Researcher: A phenylalanine on a target loop meets the framework of this nanobody. The target is an ASCH domain protein from Actinomycetes.

Its sequence is: MSNHLSHYDGADPAHAEGNAAPETPESWAGLPREEFAFPGPLRDRLVAAILEGRKTSGTALLTEYLSAGETLPRAGDRSVLVDSGNRPVAVLERTAVRIARLADVDEAHVHAEGEGYEDVAAWRAAHEEFWDSPAYIEVLSDPTFRVDDDTLVVLDQFRVCERRPDTGA

The starting nanobody is: EVQLVESGGGLVQPGGSLRLSCAASGFTFSNSIMSWVRQAPGKGLEWVATIFQDPDDIDYVDSVKGRFTISRDNAKKSLYLQMNSLRAEDTAVYYCARESYHLAEILYRGQGTLVTVSS

Backbone model:
């Protein structure tokens, strides 16, 4: 039986080992899990982009942290990247964190996100549709929230600092 | 308001075919990444197929490759799944889903359509 818990819940992460994976260092067990997208090819592309160094940045709404009562990430924070099987594959370390207006997100940041958008306008249109969705708004504490040019975003930069040992020897 | 409505499920014998449809509204469909996911009785959601903004950019879970074909019609805001050579293990509720890059736990999906494959 596996009991999967959210990293922000912290209830009993050390006991839910569904796979006997000797490749996963013990030091990783205490780190929060980093889950990108639903398990499947989008997650696989994002994980591959991260491992290959093509994705080195991310974006979240500031209000997401505030509504959850969470502190902002800081440079030096580490997390465990998981694949579509929810298995740890790498440790990420944030190298910079800044707050910006959505309107001020530039081409360099969008490119570093490694999500394949043609330009900032395409990136923004897709993200605004998600951020304005009823499903997302229900996660927030403010049901009147709407995204606009002045919406604050948390922009982070990160690198892979540890990798799961390759067993292909 | 975002809406996804699946249809086309039913009862079919092994080896049979079904075509699922999903009508989408309330978002810019052509900019979306769309997936079919399924939930077998008593199990969690399993990814089946994804079609990206480029309609030729497609991925399938290995168990359905060569049997299932995902497609989209951006003018009709519709997503499709042609399922051929159906097997008992394909029995599930199938959901049309809009993908999100950042929040794994938020997968916007419709009510689902039941596919039952039994001899």

How do they fit together?

Modeller: Every structure and binding effect we discuss is computed, not measured. Numbering runs sequentially along each chain, without an antibody scheme. That phenylalanine, target Phe38, touches binder Leu45. The binder's CDR2 loop faces a target helix bearing Pro41, Leu42 and Arg45, while CDR3 reaches from target Ala37 to His127 and Phe130. Each round compares a variant with the parent sequence, the best design so far.

Researcher: Does E99Y, in the binder's CDR3, impair binding?

Modeller: Yes, predicted binding is severely impaired. Glu99 only grazes target Phe38 and Leu42, and the variant cannot be placed reliably. A bulky ring may not fit there, though those light contacts do not establish the cause.

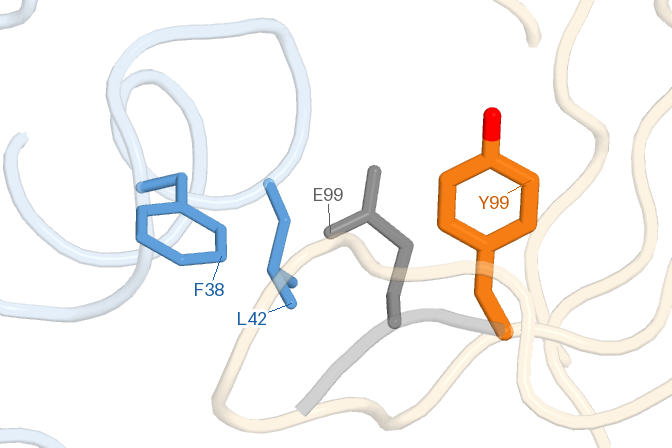
E99Y beside target Phe38 and Leu42, with the old side chain gray, the new one orange and target residues blue. Only one of the repeated predictions is pictured each time, with dashes for its possible hydrogen bonds; the description keeps to bonds found in a majority of the models.

Researcher: Is the nanobody a worse binder after F52L/Y101I?

Modeller: Yes, it is predicted to bind far worse. Binder Phe52 rests against target Leu42 and Arg45. Binder Tyr101 contacts target Leu42, Leu46 and Glu115 and hydrogen-bonds to the backbones of Ala37 and Glu115. Smaller side chains probably cover this surface poorly, but the variant has no dependable pose and neither substitution can be blamed alone.

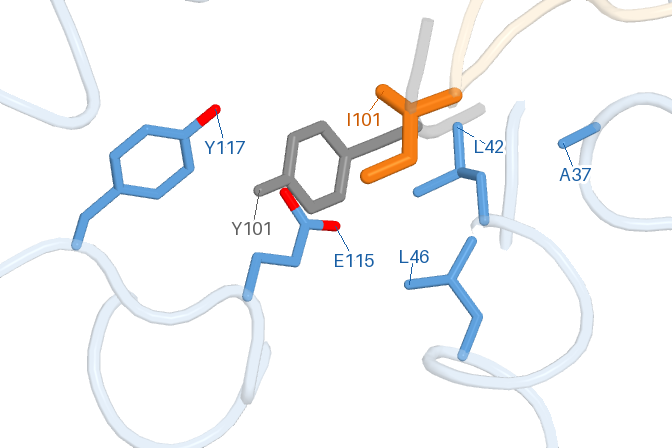
Y101I with target Ala37, Leu42, Leu46, Glu115 and Tyr117.

Researcher: Does T28A/R98G still hold onto the target as well as before?

Modeller: No, its modelled hold is much weaker. Thr28 in CDR1 hydrogen-bonds to target Glu129 through both backbone and side chain, and binder Arg98 brushes the same residue. The variant's placement is uncertain, but removing a hydroxyl and a positive charge together plausibly leaves that carboxylate poorly partnered.

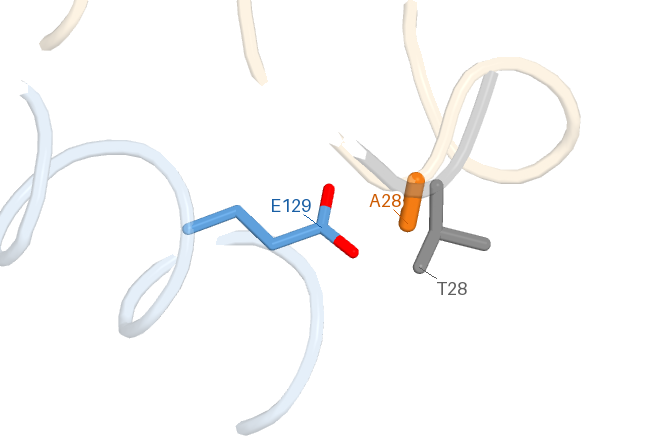
T28A near target Glu129, with the variant laid onto the parent's pose.

Researcher: Is binding preserved with D57Q?

Modeller: No, predicted binding is reduced. Asp57 in CDR2 forms a salt bridge with target Arg45. No clear pose emerges for the variant, but neutral glutamine cannot supply that charge pairing, which likely explains the loss.

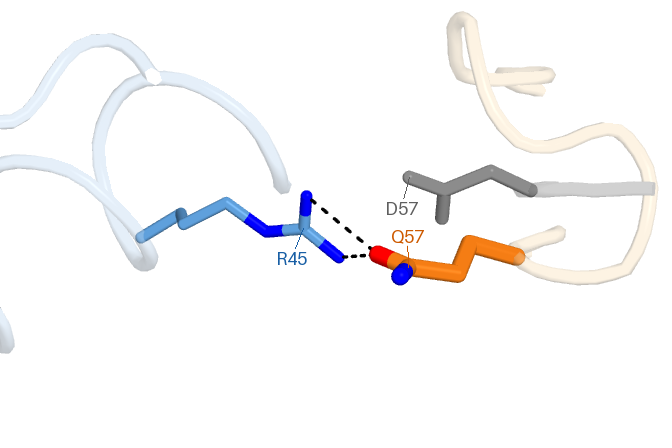
D57Q with target Arg45.

Researcher: Would H102Y strengthen the grip?

Modeller: No, computed binding stays roughly where it is. Binder His102 hydrogen-bonds to target Glu115 and His127. Tyrosine keeps only the His127 bond, but lies against target Ser2, His127 and Phe130, so added packing may offset the loss. The parent sequence remains the starting one.

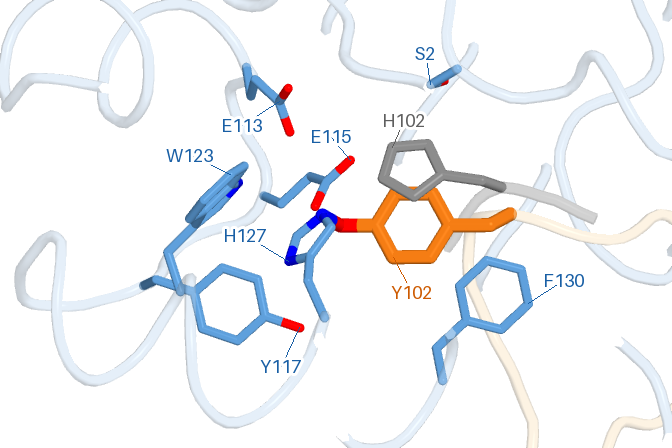
H102Y among target residues including Ser2, Glu115, His127 and Phe130.

Researcher: Does F52Q impair binding?

Modeller: Yes, the predicted loss is large, and no trustworthy pose remains. Here binder Phe52 changes alone. Its ring covers target Leu42 and Arg45, and a flexible polar amide is probably a poor replacement for that broad nonpolar face.

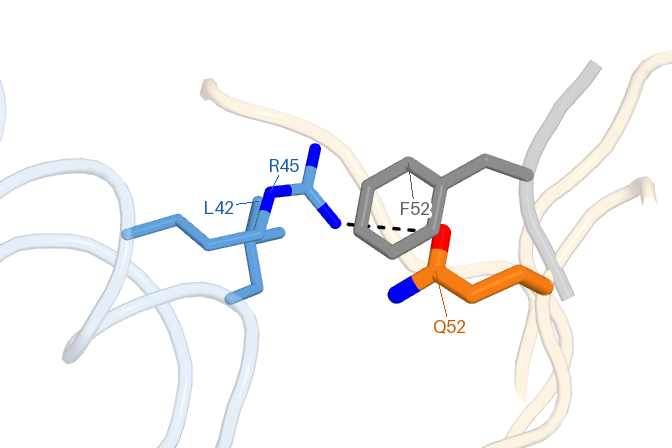
F52Q with target Leu42 and Arg45.

Researcher: Is R98Y/A104L a worse binder than the parent sequence?

Modeller: Yes, it is expected to bind worse. In the parent's CDR3, Arg98 skims target Glu129 and Ala104 touches target Glu35. Lost charge or added bulk could be responsible, and the variant's contacts are too uncertain to say which.

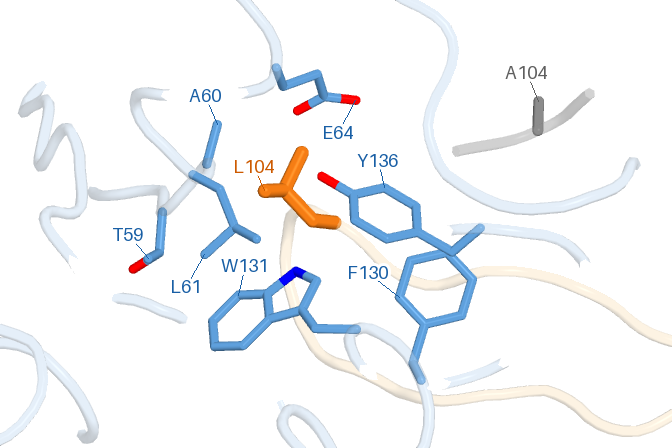
A104L laid onto the parent's pose, with target residues including Leu61, Glu64, Phe130 and Tyr136.

Researcher: With A104Y alone, does the nanobody hold on as well?

Modeller: No, it is predicted to hold on less well. A large ring replaces the methyl group beside target Glu35. Crowding is a reasonable inference, although there is no settled pose to confirm it.

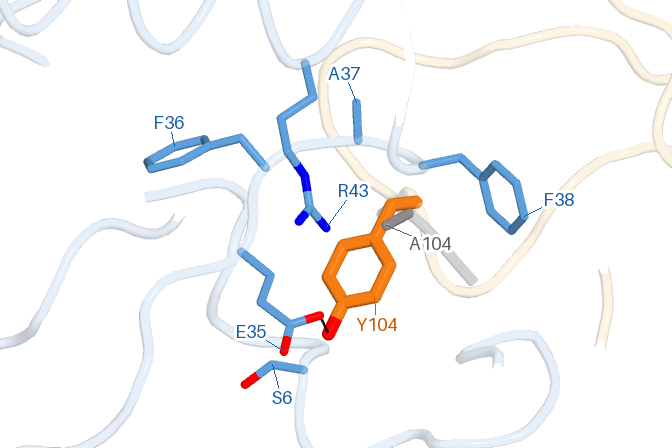
A104Y with target residues including Ser6, Glu35, Ala37 and Arg43.

Researcher: Is binding preserved in the Q53M variant?

Modeller: Yes, predicted binding is essentially preserved. Gln53 in CDR2 has no lasting partner, whereas methionine reaches target Tyr117, and binder Phe27 gains contact with target Glu129. These additions bring no clear advantage, so the substitution is not carried forward.

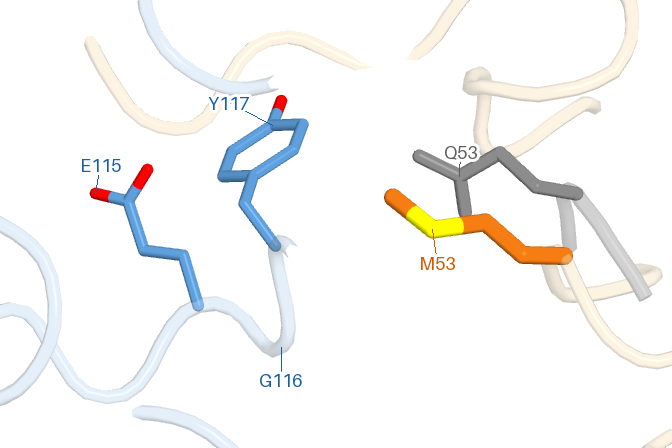
Q53M with target Glu115, Gly116 and Tyr117.

Researcher: Would I33F tighten the grip?

Modeller: No, it greatly weakens the modelled grip. Ile33 in CDR1 sits against target Leu42, which binder Phe52 and Tyr101 also touch. The variant cannot be positioned with confidence, and this shared space may have no room for another ring.

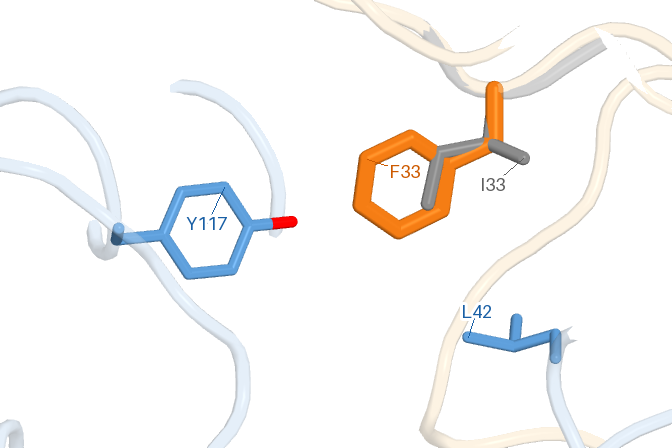
I33F overlaid on the parent's pose, with target Leu42 and Tyr117.

Researcher: Does A104P impair binding?

Modeller: No, it improves predicted binding. Proline keeps alanine's contact with target Glu35 and adds target Ser6. It is compact and restricts the backbone, so it may steady CDR3 without the bulk of leucine or tyrosine. A104P enters the parent sequence.

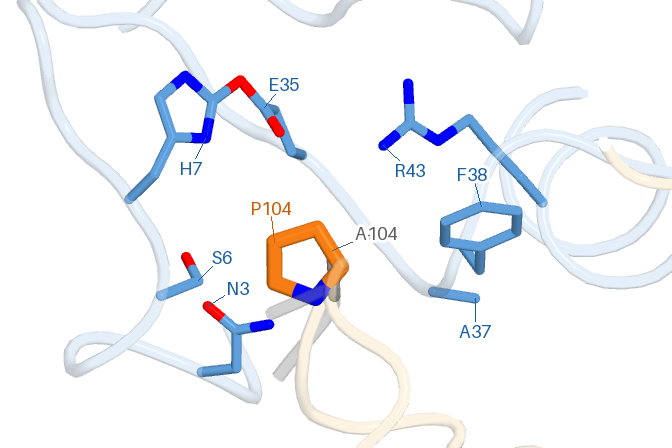
A104P with target residues including Ser6, Glu35 and Ala37.

Researcher: Is the nanobody a worse binder after S100W/Y108I?

Modeller: No, it is predicted to bind far better, and both substitutions are kept. Binder Ser100 hardly reaches target Ala37, Leu42 and Phe130, while tryptophan spreads across Ala126, His127 and Phe130 on a target helix. Binder Tyr108 contacts target Ser133 and Ala135, hydrogen-bonding to the former, whereas isoleucine meets Phe130.

Elsewhere, binder Val37 gains target Phe38, and binder Tyr101 gains packing and a hydrogen bond with target Tyr117. Binder His102 loses its bond to target His127, and binder Ile106 leaves Phe38. Better burial of Phe130 may explain the gain, but this round cannot divide the credit.

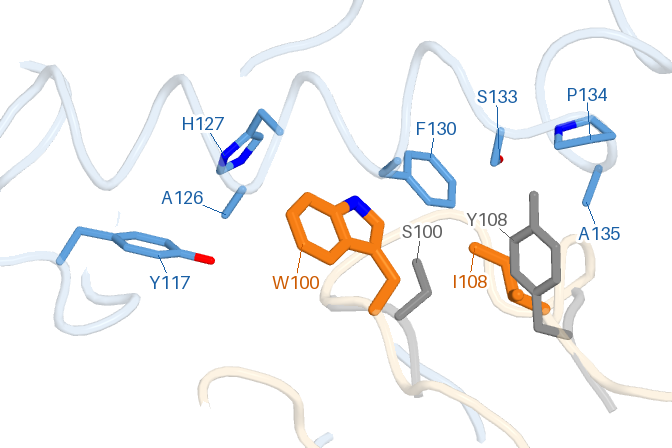
S100W/Y108I with target residues including Ala126, His127, Phe130 and Ser133.

Researcher: Does the reversal W100S hold on as well as this parent sequence?

Modeller: No, its computed hold is weaker. Serine retains target Phe130 but not Ala126 or His127. Binder Tyr101 trades its hydrogen bond to target Tyr117 for one to the Glu115 backbone, and binder His102 loses target Phe36. With Ile108 unchanged, this isolates a contribution from Trp100, probably through its broad ring, and tryptophan stays.

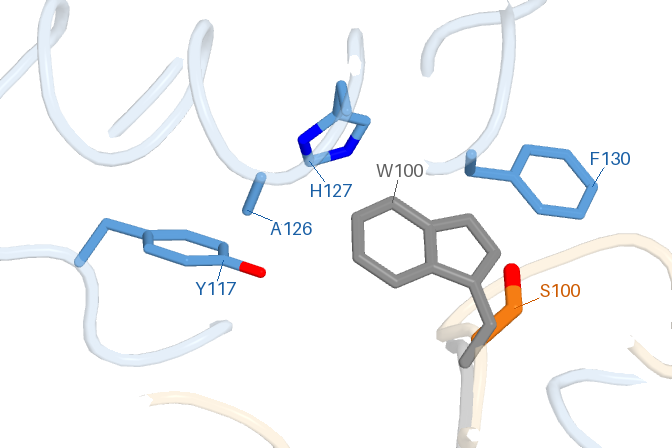
W100S with target Tyr117, Ala126, His127 and Phe130.

Researcher: Is binding preserved with E99V/H102N?

Modeller: No, predicted binding is sharply reduced. Valine keeps glutamate's contact with target Leu42. Asparagine stays against target Ser2 and hydrogen-bonds to it, but lacks histidine's contact with Phe36 and bond to Glu115. Binder Trp47 also loses target Phe38. The missing Glu115 bond is a doubtful sole cause, since H102Y tolerates its loss in the starting sequence.

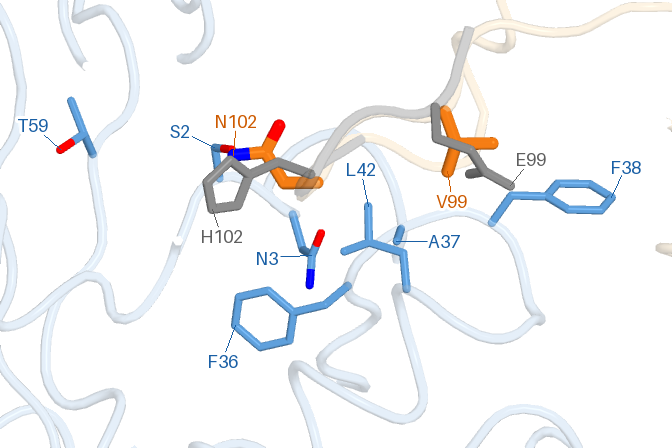
E99V/H102N with target residues including Ser2, Phe36, Phe38 and Leu42.

Researcher: Would I33F/E99I strengthen the grip?

Modeller: No, the predicted grip is far weaker. Both positions still touch target Leu42, and Ile99 adds Phe38. However, binder Glu1 loses target Pro134, binder Val37 loses Phe38, and binder Thr28 loses a hydrogen bond to target Glu129. The interface may be shifting. I33F also fares badly alone, so the share due to E99I is unclear.

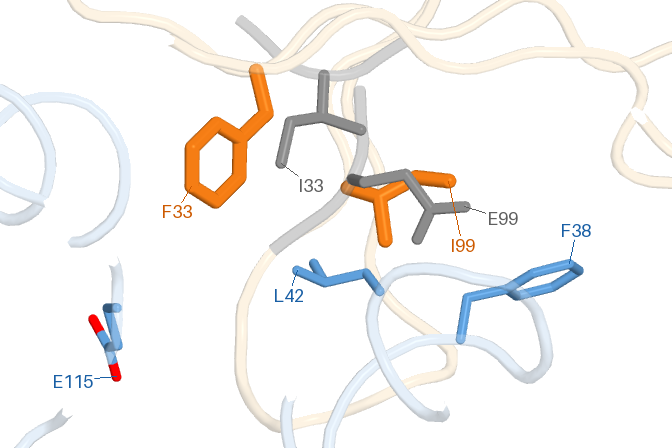
I33F/E99I with target Phe38, Leu42 and Glu115.

Researcher: Does F27Y/L107I impair binding?

Modeller: No, modelled binding is left intact. Either ring at binder position 27 lies against target Glu129, and either aliphatic side chain at 107 meets target Phe38. Similar chemistry seems to do the same job, and the parent sequence is unchanged.

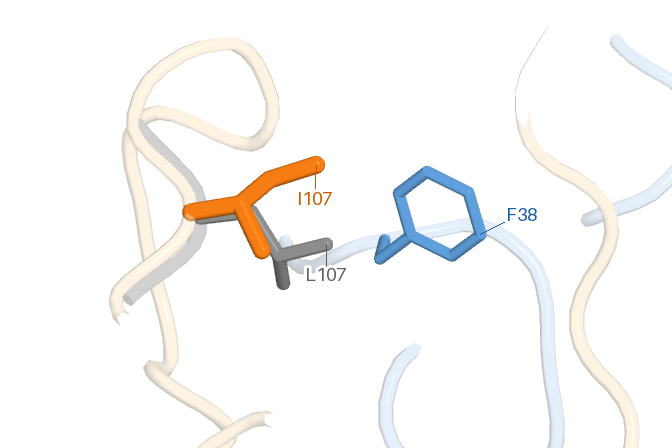
L107I with target Phe38.

Researcher: Is D59L/L103I a worse binder than the parent sequence?

Modeller: Yes, it is predicted to bind worse and is set aside. Leucine at binder position 59 keeps contact with target Pro41 but forfeits the salt bridge to Arg45. Ile103 touches target Leu5, Phe130 and Tyr136, as Leu103 does, while binder Tyr101 loses its bond to target Tyr117. The lost charge is a plausible cause, though neither substitution is isolated.

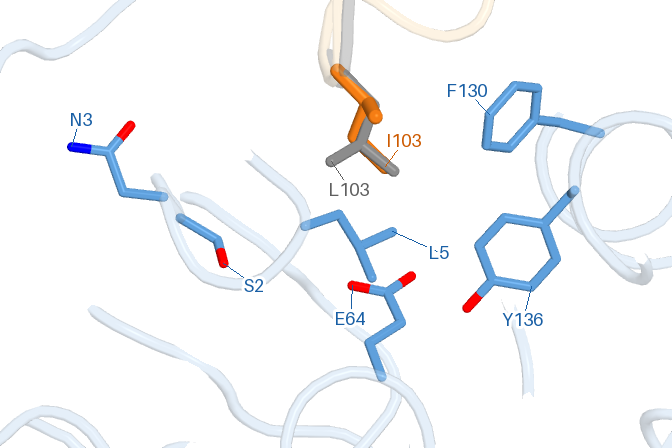
L103I with target residues including Leu5, Phe130 and Tyr136.

Researcher: Which variant ranks highest overall?

Modeller: The one carrying S100W/A104P/Y108I, which has a confidently modelled interface and is predicted to bind far better than the start.

Its sequence is: EVQLVESGGGLVQPGGSLRLSCAASGFTFSNSIMSWVRQAPGKGLEWVATIFQDPDDIDYVDSVKGRFTISRDNAKKSLYLQMNSLRAEDTAVYYCAREWYHLPEILIRGQGTLVTVSS

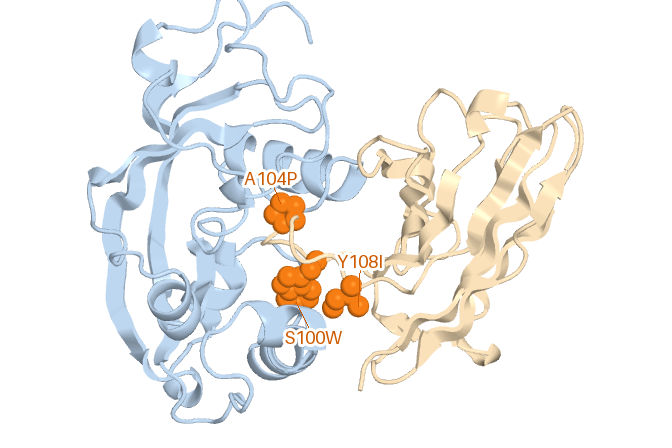
The whole final complex, with the target pale blue, the binder pale orange and side chains that differ from the start as orange spheres.

Researcher: What does this target want from a binder?

Modeller: The predictions favor nonpolar cover over two target helices. Binder Ile33, Phe52 and Tyr101 surround target Leu42, while the broad ring of binder Trp100 joins aliphatic Leu103, Ile106 and Ile108 around target Phe130. Binder Val37, Leu45, Trp47 and Leu107 enclose target Phe38, and compact Pro104 suits the spot beside target Glu35.

They also favor polar partners for the target's charges: binder Asp57 and Asp59 for Arg45, and binder Thr28 and Arg98 for Glu129. Of these, only Asp57 is varied alone.

They argue against large rings at binder positions 33 and 104, a polar residue at 52, shrinking Trp100 and neutralizing the acids facing target Arg45. Binder Glu99 is also best kept: every variant replacing it is predicted to bind far worse, although its contacts do not explain why.